The binder covered a mixed surface of strands, helices and loops on Alr4036 family FMN-binding domain-containing protein, a member of the pyridoxamine 5'-phosphate oxidase group from Gammaproteobacteria. Several arginines and a lysine lay there alongside valines and a helical segment bearing methionine, serine, cysteine and tyrosine. The binder was a helical miniprotein of 85 residues.

Target sequence: MSAADFYDDLDAAFAHAWQQLARAVADRRHGFRVIQLATTAADGTPRVRSVVLRAVTAGQLQFHTDSRSAKLTEIAAQPRVALHAYDARDKLQLRLLGSASRHDQDDRRAAAWAATQEMSRVCYRIQPAPGTPIANPHAVTHAMPQADPDPGYRNFTVVSVTVDRLEWLYLAAAGHRRARWQRCAGGDDWSGHWLAP

Starting binder sequence: MDREDAVEEFLDELEDLAEEYVEEFDDQLYDMVLDVSFELLSMIRNGSSSESIDEAMETFEKKMSKSYPSFSIGLKLLLEKYLSR

The predicted pose of the binder on its target:
Amino acid sequence: MSAADFYDDLDAAFAHAWQQLARAVADRRHGFRVIQLATTAADGTPRVRSVVLRAVTAGQLQFHTDSRSAKLTEIAAQPRVALHAYDARDKLQLRLLGSASRHDQDDRRAAAWAATQEMSRVCYRIQPAPGTPIANPHAVTHAMPQADPDPGYRNFTVVSVTVDRLEWLYLAAAGHRRARWQRCAGGDDWSGHWLAP
Amino acid sequence: MDREDAVEEFLDELEDLAEEYVEEFDDQLYDMVLDVSFELLSMIRNGSSSESIDEAMETFEKKMSKSYPSFSIGLKLLLEKYLSR
């Protein structure tokens, strides 16, 4: 394990941040597996909830969500979002900014659904929709639509976030390190600098 | 499939299921899944009977049905797959 090579090396720190995000896709125990996603409601109020990191590709993070969820309306109105992730084992905090996109009509949604285990698909069949007020905690049902050949799929969607700014805070007894990178306009290049912790 | 393999596969699917509900119940759900995971793996390590392991799984489901009824719907289906009886 290459520890501390990034401690004084800005390029290594950038690589480390993305490597840890990529590891969290396969490792359910990684602190970056569950990320906090912040959105903006129609009235300007910040909203935040946890989401599960499903993929990392070329500076884009991917999540699954229920298409009935309020976060999708929020993202449609204001696609700028923030993400926060912390891993206690690596003592690493990430703060990301980016633009969210919904994927209802392409191979990404179909592939994600196909890879979802059968029992995990059940949540997309639960009634009423997530966030609906209910009279008591047991006022939920597992719906089995008579005519639906693939129950739950219509409530399943994929959201991606294209990251354009990343902050990295490494918590070390020898002294904390903090850095920020910004995606350069019109390209895939990133510009970075150290920050006071 | 031997009982240890069945329990490990159950726990893998349980974590997949919990991840689909993380937005709804994120902090407590993961803690409770970790707790039952530790309990079940410890029971296997100590040579507990299949009946005792089934009882622990059922106890976990009853506990979850009080706090996480949507999750518990999926958990009941998962138990039908992995209970030894």

In the starting complex, the binder's acidic first helix made most of the contacts, while helix 4 rested against target Met119 and residues between Ile126 and His142. All structures, like the effects of all sequence changes, were computed rather than measured. Each variant carried one swap and was compared with the best design up to that point, called the reference.

Asp26Thr altered a binder loop residue that had no consistent partner on the target. The variant ranked lower than the starting design, which remained the reference. It could not be placed reliably on the target, so the contacts offered no explanation.

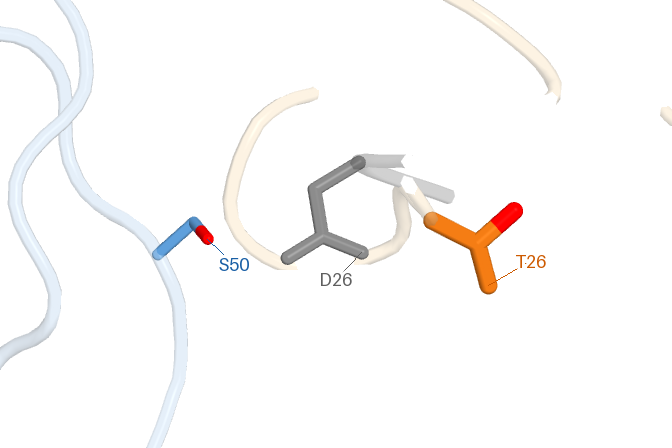
Asp26Thr near target Ser50, with the variant laid onto the earlier design's pose, the old side chain in gray, the new one in orange and the target in blue. Only one of the repeated predictions is pictured each time, with dashes for its possible hydrogen bonds; the description keeps to bonds found in a majority of the models.

Phe38Asp replaced an aromatic residue of helix 2 that made no lasting contact with the target. The swap was predicted to strengthen binding, and the variant became the reference. Asp38 formed a salt bridge with target Arg29, probably turning an unused position into a complement for this basic loop. Binder Asp12 and Asp27 also gained hydrogen bonds to target Gln117 and Ser50, respectively, and binder Glu24 met target Pro130.

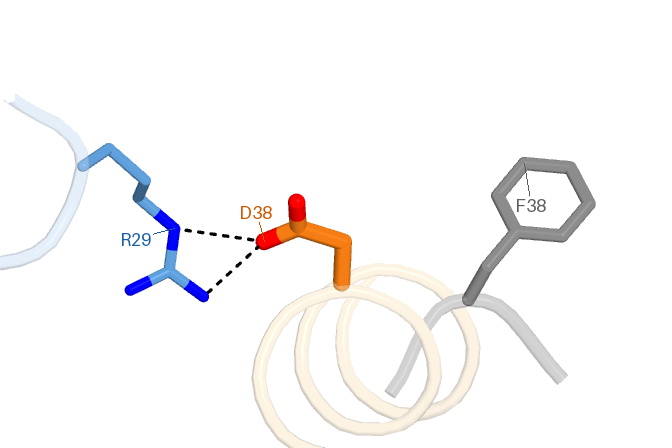
Phe38Asp beside target Arg29.

Glu15Asp shortened a helix 1 side chain that lay against target Arg28 and formed salt bridges with both Arg28 and Arg29. The calculation disfavored it, and Glu15 was retained. Aspartate still touched Arg28 but made neither salt bridge, suggesting that the charge needed the extra methylene of glutamate to reach its partners.

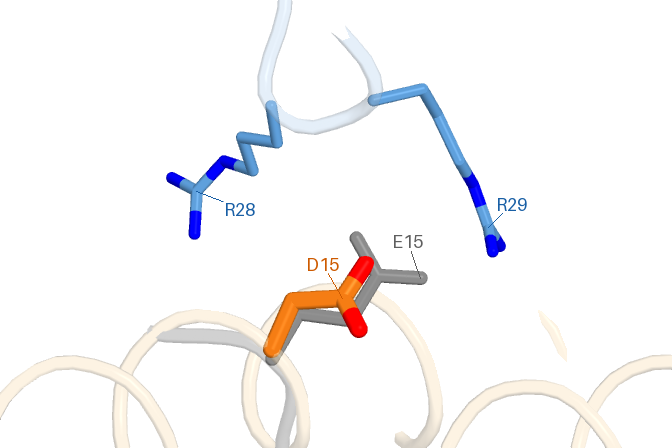
Glu15Asp with target Arg28 and Arg29.

In Leu34Met, a helix 2 leucine resting on target Arg29 gave way to a more flexible nonpolar residue. The variant ranked about level with the reference and was not adopted. Methionine lay against target Arg28 instead, apparently trading one contact for another of similar value.

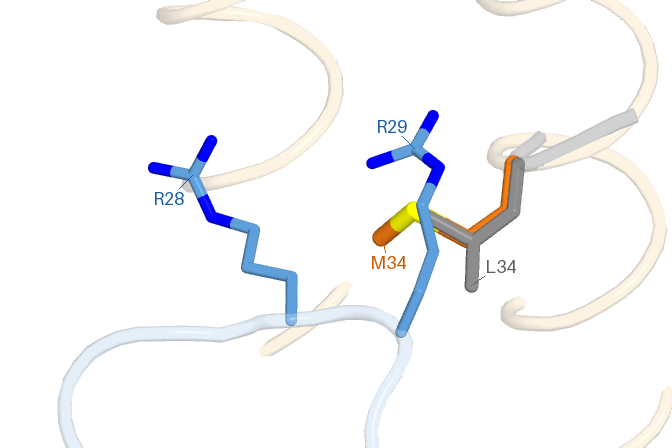
Leu34Met near target Arg28 and Arg29.

Glu23Phe removed a helix 1 carboxylate that formed a hydrogen bond with target Ser69 and a salt bridge with Lys71, on a side chain that also touched target Arg49. It was predicted to destabilize the complex severely and was discarded. No reliable binding arrangement emerged. A bulky, uncharged ring was presumably a poor match for this polar, basic patch.

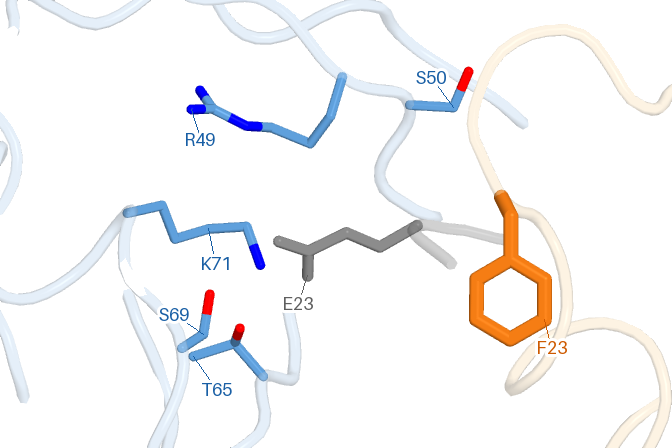
Glu23Phe with target Arg49, Ser50, Thr65, Ser69 and Lys71.

Asp27Lys reversed the charge of a helix 2 residue that was hydrogen bonded to target Ser50. This variant ranked far higher and became the reference, carrying Asp38 with it. Lys27 leaned on target Val34, while the neighboring binder Asp26 took over the bond to Ser50. Binder Leu17 and Leu34 gained contacts with target Met119 and Arg28, respectively, although some interactions were lost, including that of binder Glu23 with target Ser69. The benefit plausibly arose because the long hydrocarbon portion of lysine could cover the valine while the serine still had a partner.

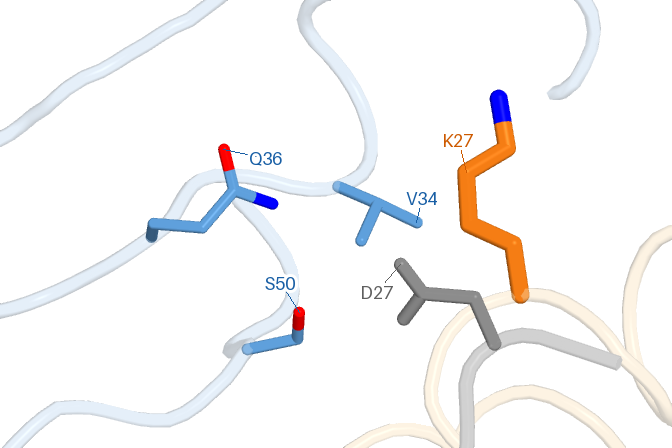
Asp27Lys among target Val34, Gln36 and Ser50.

Glu19Asp shortened a helix 1 residue that formed salt bridges with target Arg28, Arg33 and Arg54 and fitted against Arg28 and Val52. The swap was computed to be unfavorable and was not kept. Asp19 preserved the salt bridges and the valine contact but no longer packed against Arg28, which also lost its salt bridge to binder Asp12. The shorter side chain may have reached the arginines only at some cost to the surrounding fit.

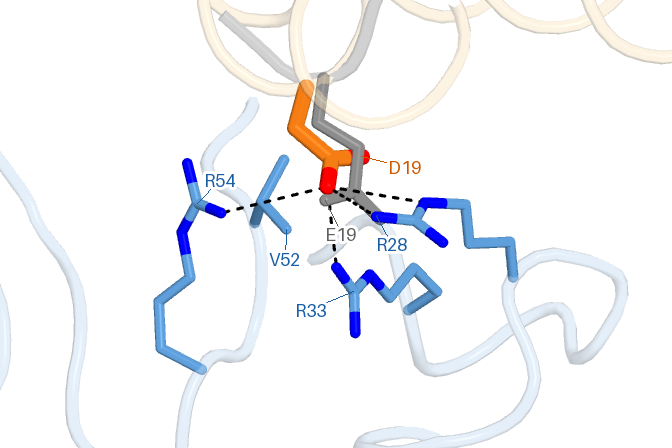
Glu19Asp with target Arg28, Arg33, Val52 and Arg54.

Leu17Ile moved the branch point of a helix 1 side chain that touched target Met119. It was predicted to weaken binding, so leucine stayed. Isoleucine kept that contact and added a backbone hydrogen bond to target Ser120, whereas binder Asp12 lost its bond to target Gln117 and binder Leu34 drew away from target Arg28. These mixed changes gave no clear cause, though branching close to the backbone generally suits helices less well.

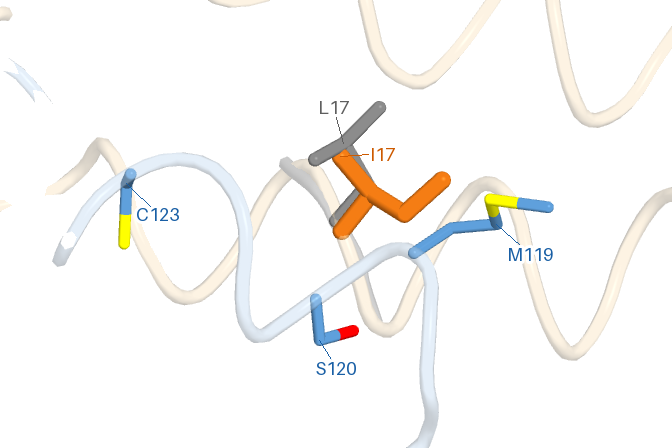
Leu17Ile beside target Met119, Ser120 and Cys123.

Tyr21Ala removed the helix 1 ring that rested on target Cys123. The variant was strongly disfavored by the calculation and was set aside. Alanine only grazed the cysteine, and despite new polar contacts elsewhere, binder Leu17, Val22 and Glu23 lost their packing against target Met119, Val34 and Arg49, respectively. The ring therefore seemed to help seat a whole stretch of the helix.

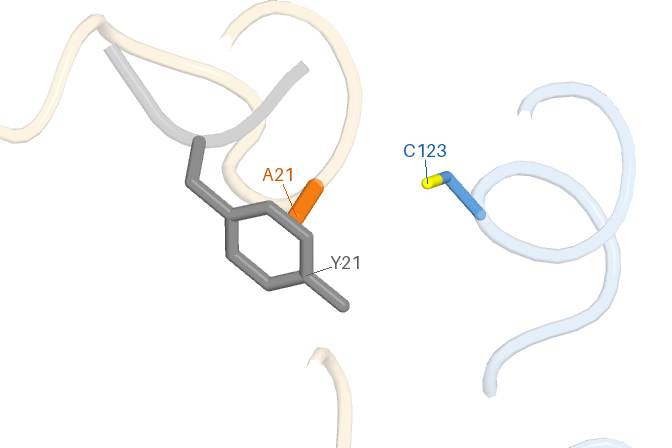
Tyr21Ala next to target Cys123.

Leu34Gln introduced an amide where the binder's leucine now lay against both Arg28 and Arg29 of the target. It ranked far below the reference and was dropped. Glutamine still touched Arg29 and formed a hydrogen bond to the Arg28 backbone, but packing against Arg28 was lost, as was that of binder Leu17 on target Met119. The new bond apparently could not replace nonpolar cover for the hydrocarbon stems of the arginines.

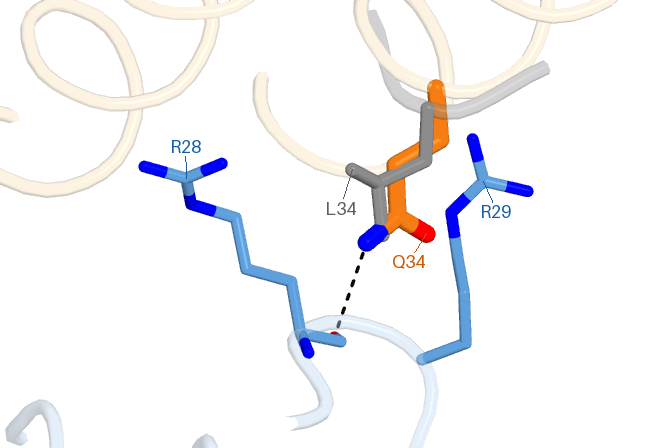
Leu34Gln with target Arg28 and Arg29.

Leu34Met was then tried in the Lys27 background, where the leucine touched both of these arginines. Predicted binding was essentially unchanged, and the reference stood. Methionine maintained both contacts and added a backbone hydrogen bond to target Arg29, consistent with a position that needed nonpolar bulk more than an exact shape.

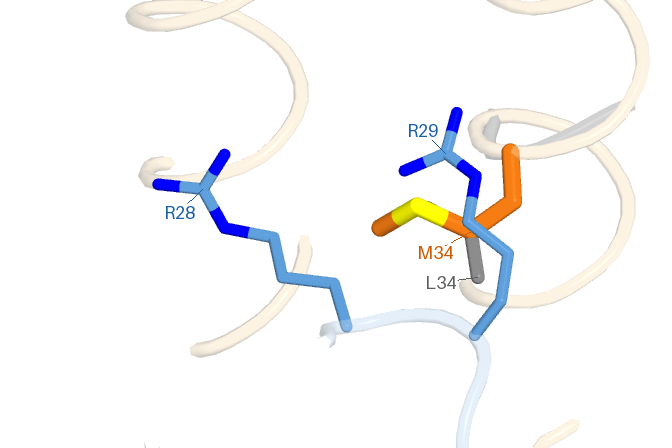
Leu34Met alongside target Arg28 and Arg29.

Asp16Gly stripped the side chain from a helix 1 residue that formed a salt bridge with target Arg28, touched Gln117 and made hydrogen bonds to Ser120. The swap was computed to be roughly neutral and was not carried forward. Only the backbone hydrogen bond to Ser120 survived. The lost contacts seemed to add little overall, perhaps because binder Asp12, Glu15 and Glu19 already paired with Arg28.

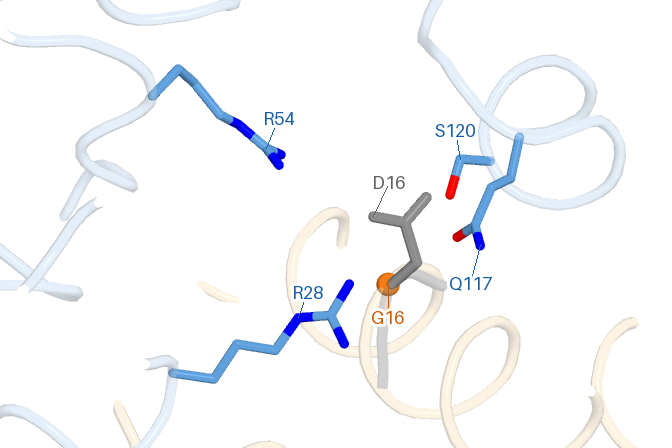
Asp16Gly with target Arg28, Arg54, Gln117 and Ser120.

Asp54Ala neutralized a residue on helix 3 of the binder that had no persistent contact with the target. The calculation showed no real preference, leaving the reference in place. Alanine likewise found no partner, as expected for a position outside the interface.

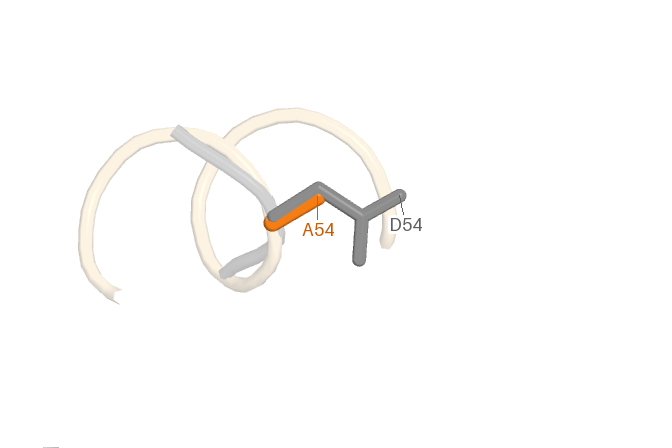
Asp54Ala on the binder, with no target residue near enough to be drawn.

Tyr21Gln exchanged the ring lying on target Cys123 for a flexible polar side chain. It was predicted to weaken binding greatly, and tyrosine was retained. Glutamine reached the cysteine, yet binder Asp16 lost its backbone hydrogen bond to target Ser120, Glu23 its contact with target Arg49, and Asp26 its bond to target Ser50. Together with the alanine result, this suggested that merely touching Cys123 was insufficient and that a broad aromatic face mattered.

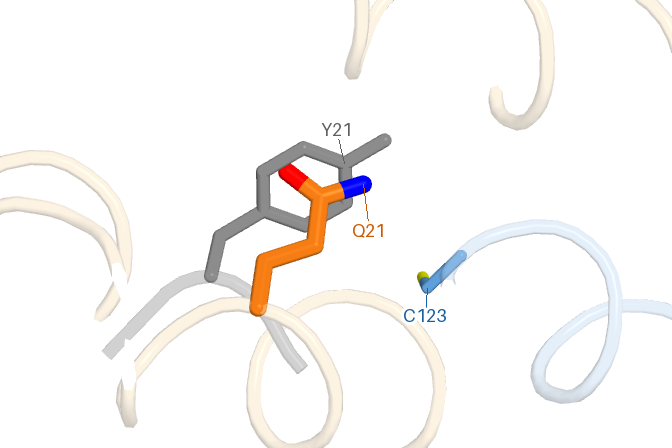
Tyr21Gln next to target Cys123.

Glu20Ser truncated a helix 1 residue that formed a salt bridge with target Arg54 and a hydrogen bond with Tyr124, while nestling against Ser120, Cys123 and Tyr124. The swap was computed to be highly unfavorable and was rejected. Of those partners, serine kept only Ser120. It probably lacked both the length and the charge to link the target's strand arginine with the nearby helical segment.

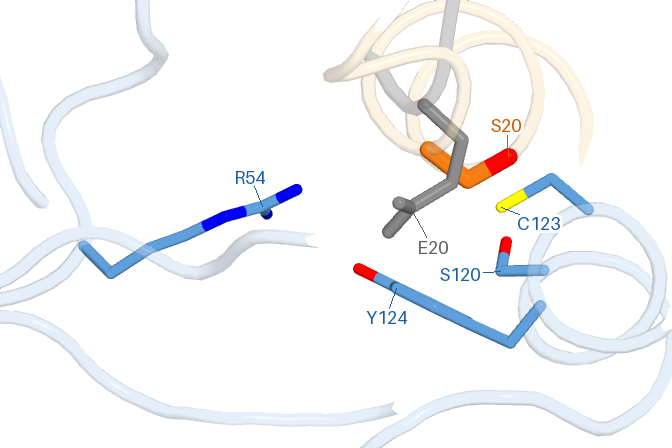
Glu20Ser among target Arg54, Ser120, Cys123 and Tyr124.

Tyr30Phe removed the hydroxyl from a helix 2 residue that formed a hydrogen bond to the backbone of target Arg28 and lay against Val34. The variant ranked much lower, so the reference was unchanged. Phenylalanine made neither interaction and settled against Arg28, while binder Leu17 and Glu20 lost contact with target Met119 and Cys123, respectively. The hydroxyl probably held the ring in a position that supported the wider interface.

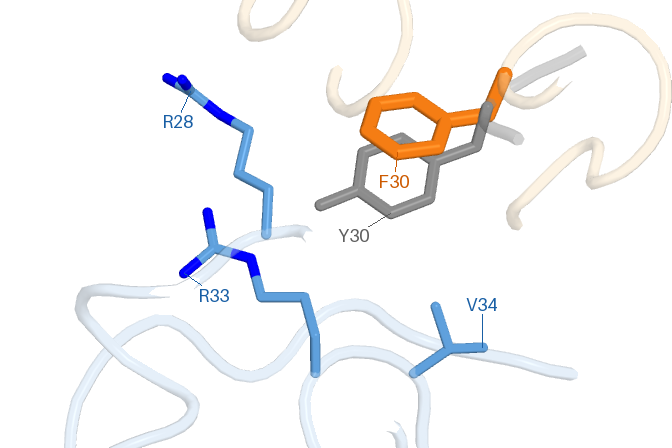
Tyr30Phe with target Arg28, Arg33 and Val34.

Leu17Phe enlarged the binder side chain that touched target Met119. The predicted stability of the complex stayed about the same, and the swap was not adopted. Phenylalanine reached both Met119 and Cys123, but binder Tyr21 lost its own contact with that cysteine. One ring appeared to stand in for the other, with no net gain.

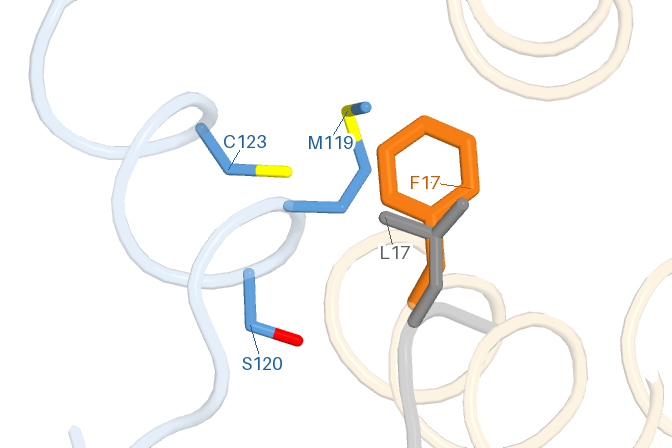
Leu17Phe beside target Met119, Ser120 and Cys123.

Glu13Asp shortened a helix 1 residue that only brushed target Gln117. It was predicted to destabilize the complex and was not retained. Aspartate sat more firmly against Gln117, but binder Asp12 lost its hydrogen bond to that residue, Asp16 its backbone bond to target Ser120, and Leu17 its contact with target Met119. The closer local fit may have come at the expense of these neighbors.

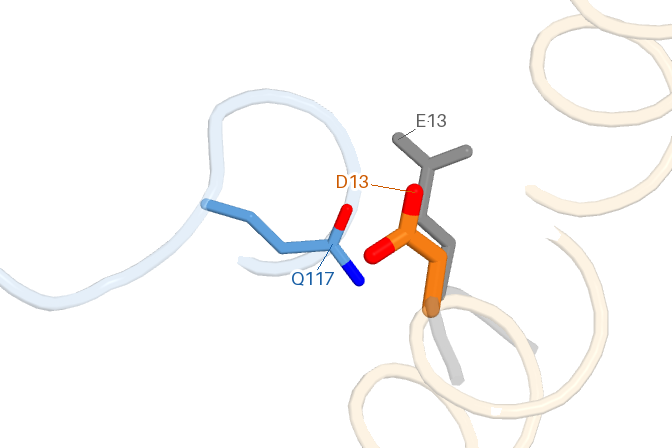
Glu13Asp near target Gln117.

The best design overall combined Phe38Asp and Asp27Lys. It ranked far higher than the starting design, and its interface was predicted with confidence.

Final binder sequence: MDREDAVEEFLDELEDLAEEYVEEFDKQLYDMVLDVSDELLSMIRNGSSSESIDEAMETFEKKMSKSYPSFSIGLKLLLEKYLSR

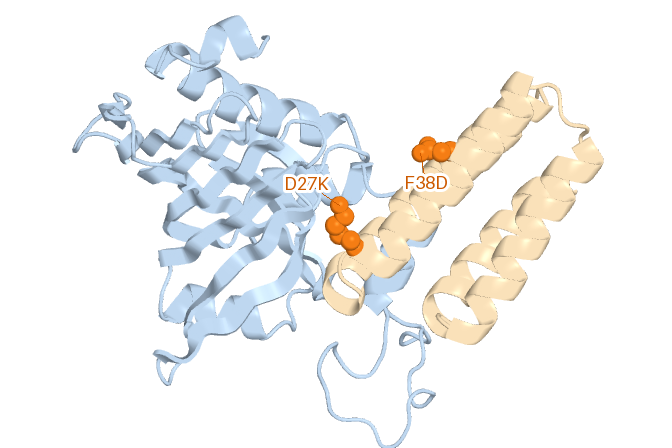
The final complex, with the target in pale blue, the binder in pale orange and the side chains that differ from the start as orange spheres.

Taken together, the predictions favored a binder whose first helix presented long acidic side chains to the target's basic residues: Glu15 to Arg28 and Arg29, Glu19 to Arg28, Arg33 and Arg54, Glu20 to Arg54 and the nearby Tyr124, and Glu23 to Lys71. On the same helix they favored an aromatic Tyr21 over target Cys123 and either leucine or phenylalanine at position 17 against target Met119. Binder Val22, Ile73, Leu77 and Leu78 supplied further nonpolar contacts, although their importance was not tested. On helix 2, the preferred residues were Lys27 against target Val34, Tyr30 with its hydroxyl toward the target Arg28 backbone, leucine or methionine at position 34 over the arginine stems, and Asp38 opposite target Arg29.

The calculations disfavored shortening the binder's glutamates at positions 13, 15, 19 and 20, even where the charge was conserved, and placing a phenyl ring at position 23. They also argued against losing the ring at position 21 or the hydroxyl at position 30, and against isoleucine at 17, threonine at 26 or glutamine at 34. Binder positions 16 and 54, by contrast, tolerated the loss of their carboxylates. On this basic surface, predicted binding appeared to depend less on total negative charge than on acids that reached particular partners, supported by close nonpolar packing.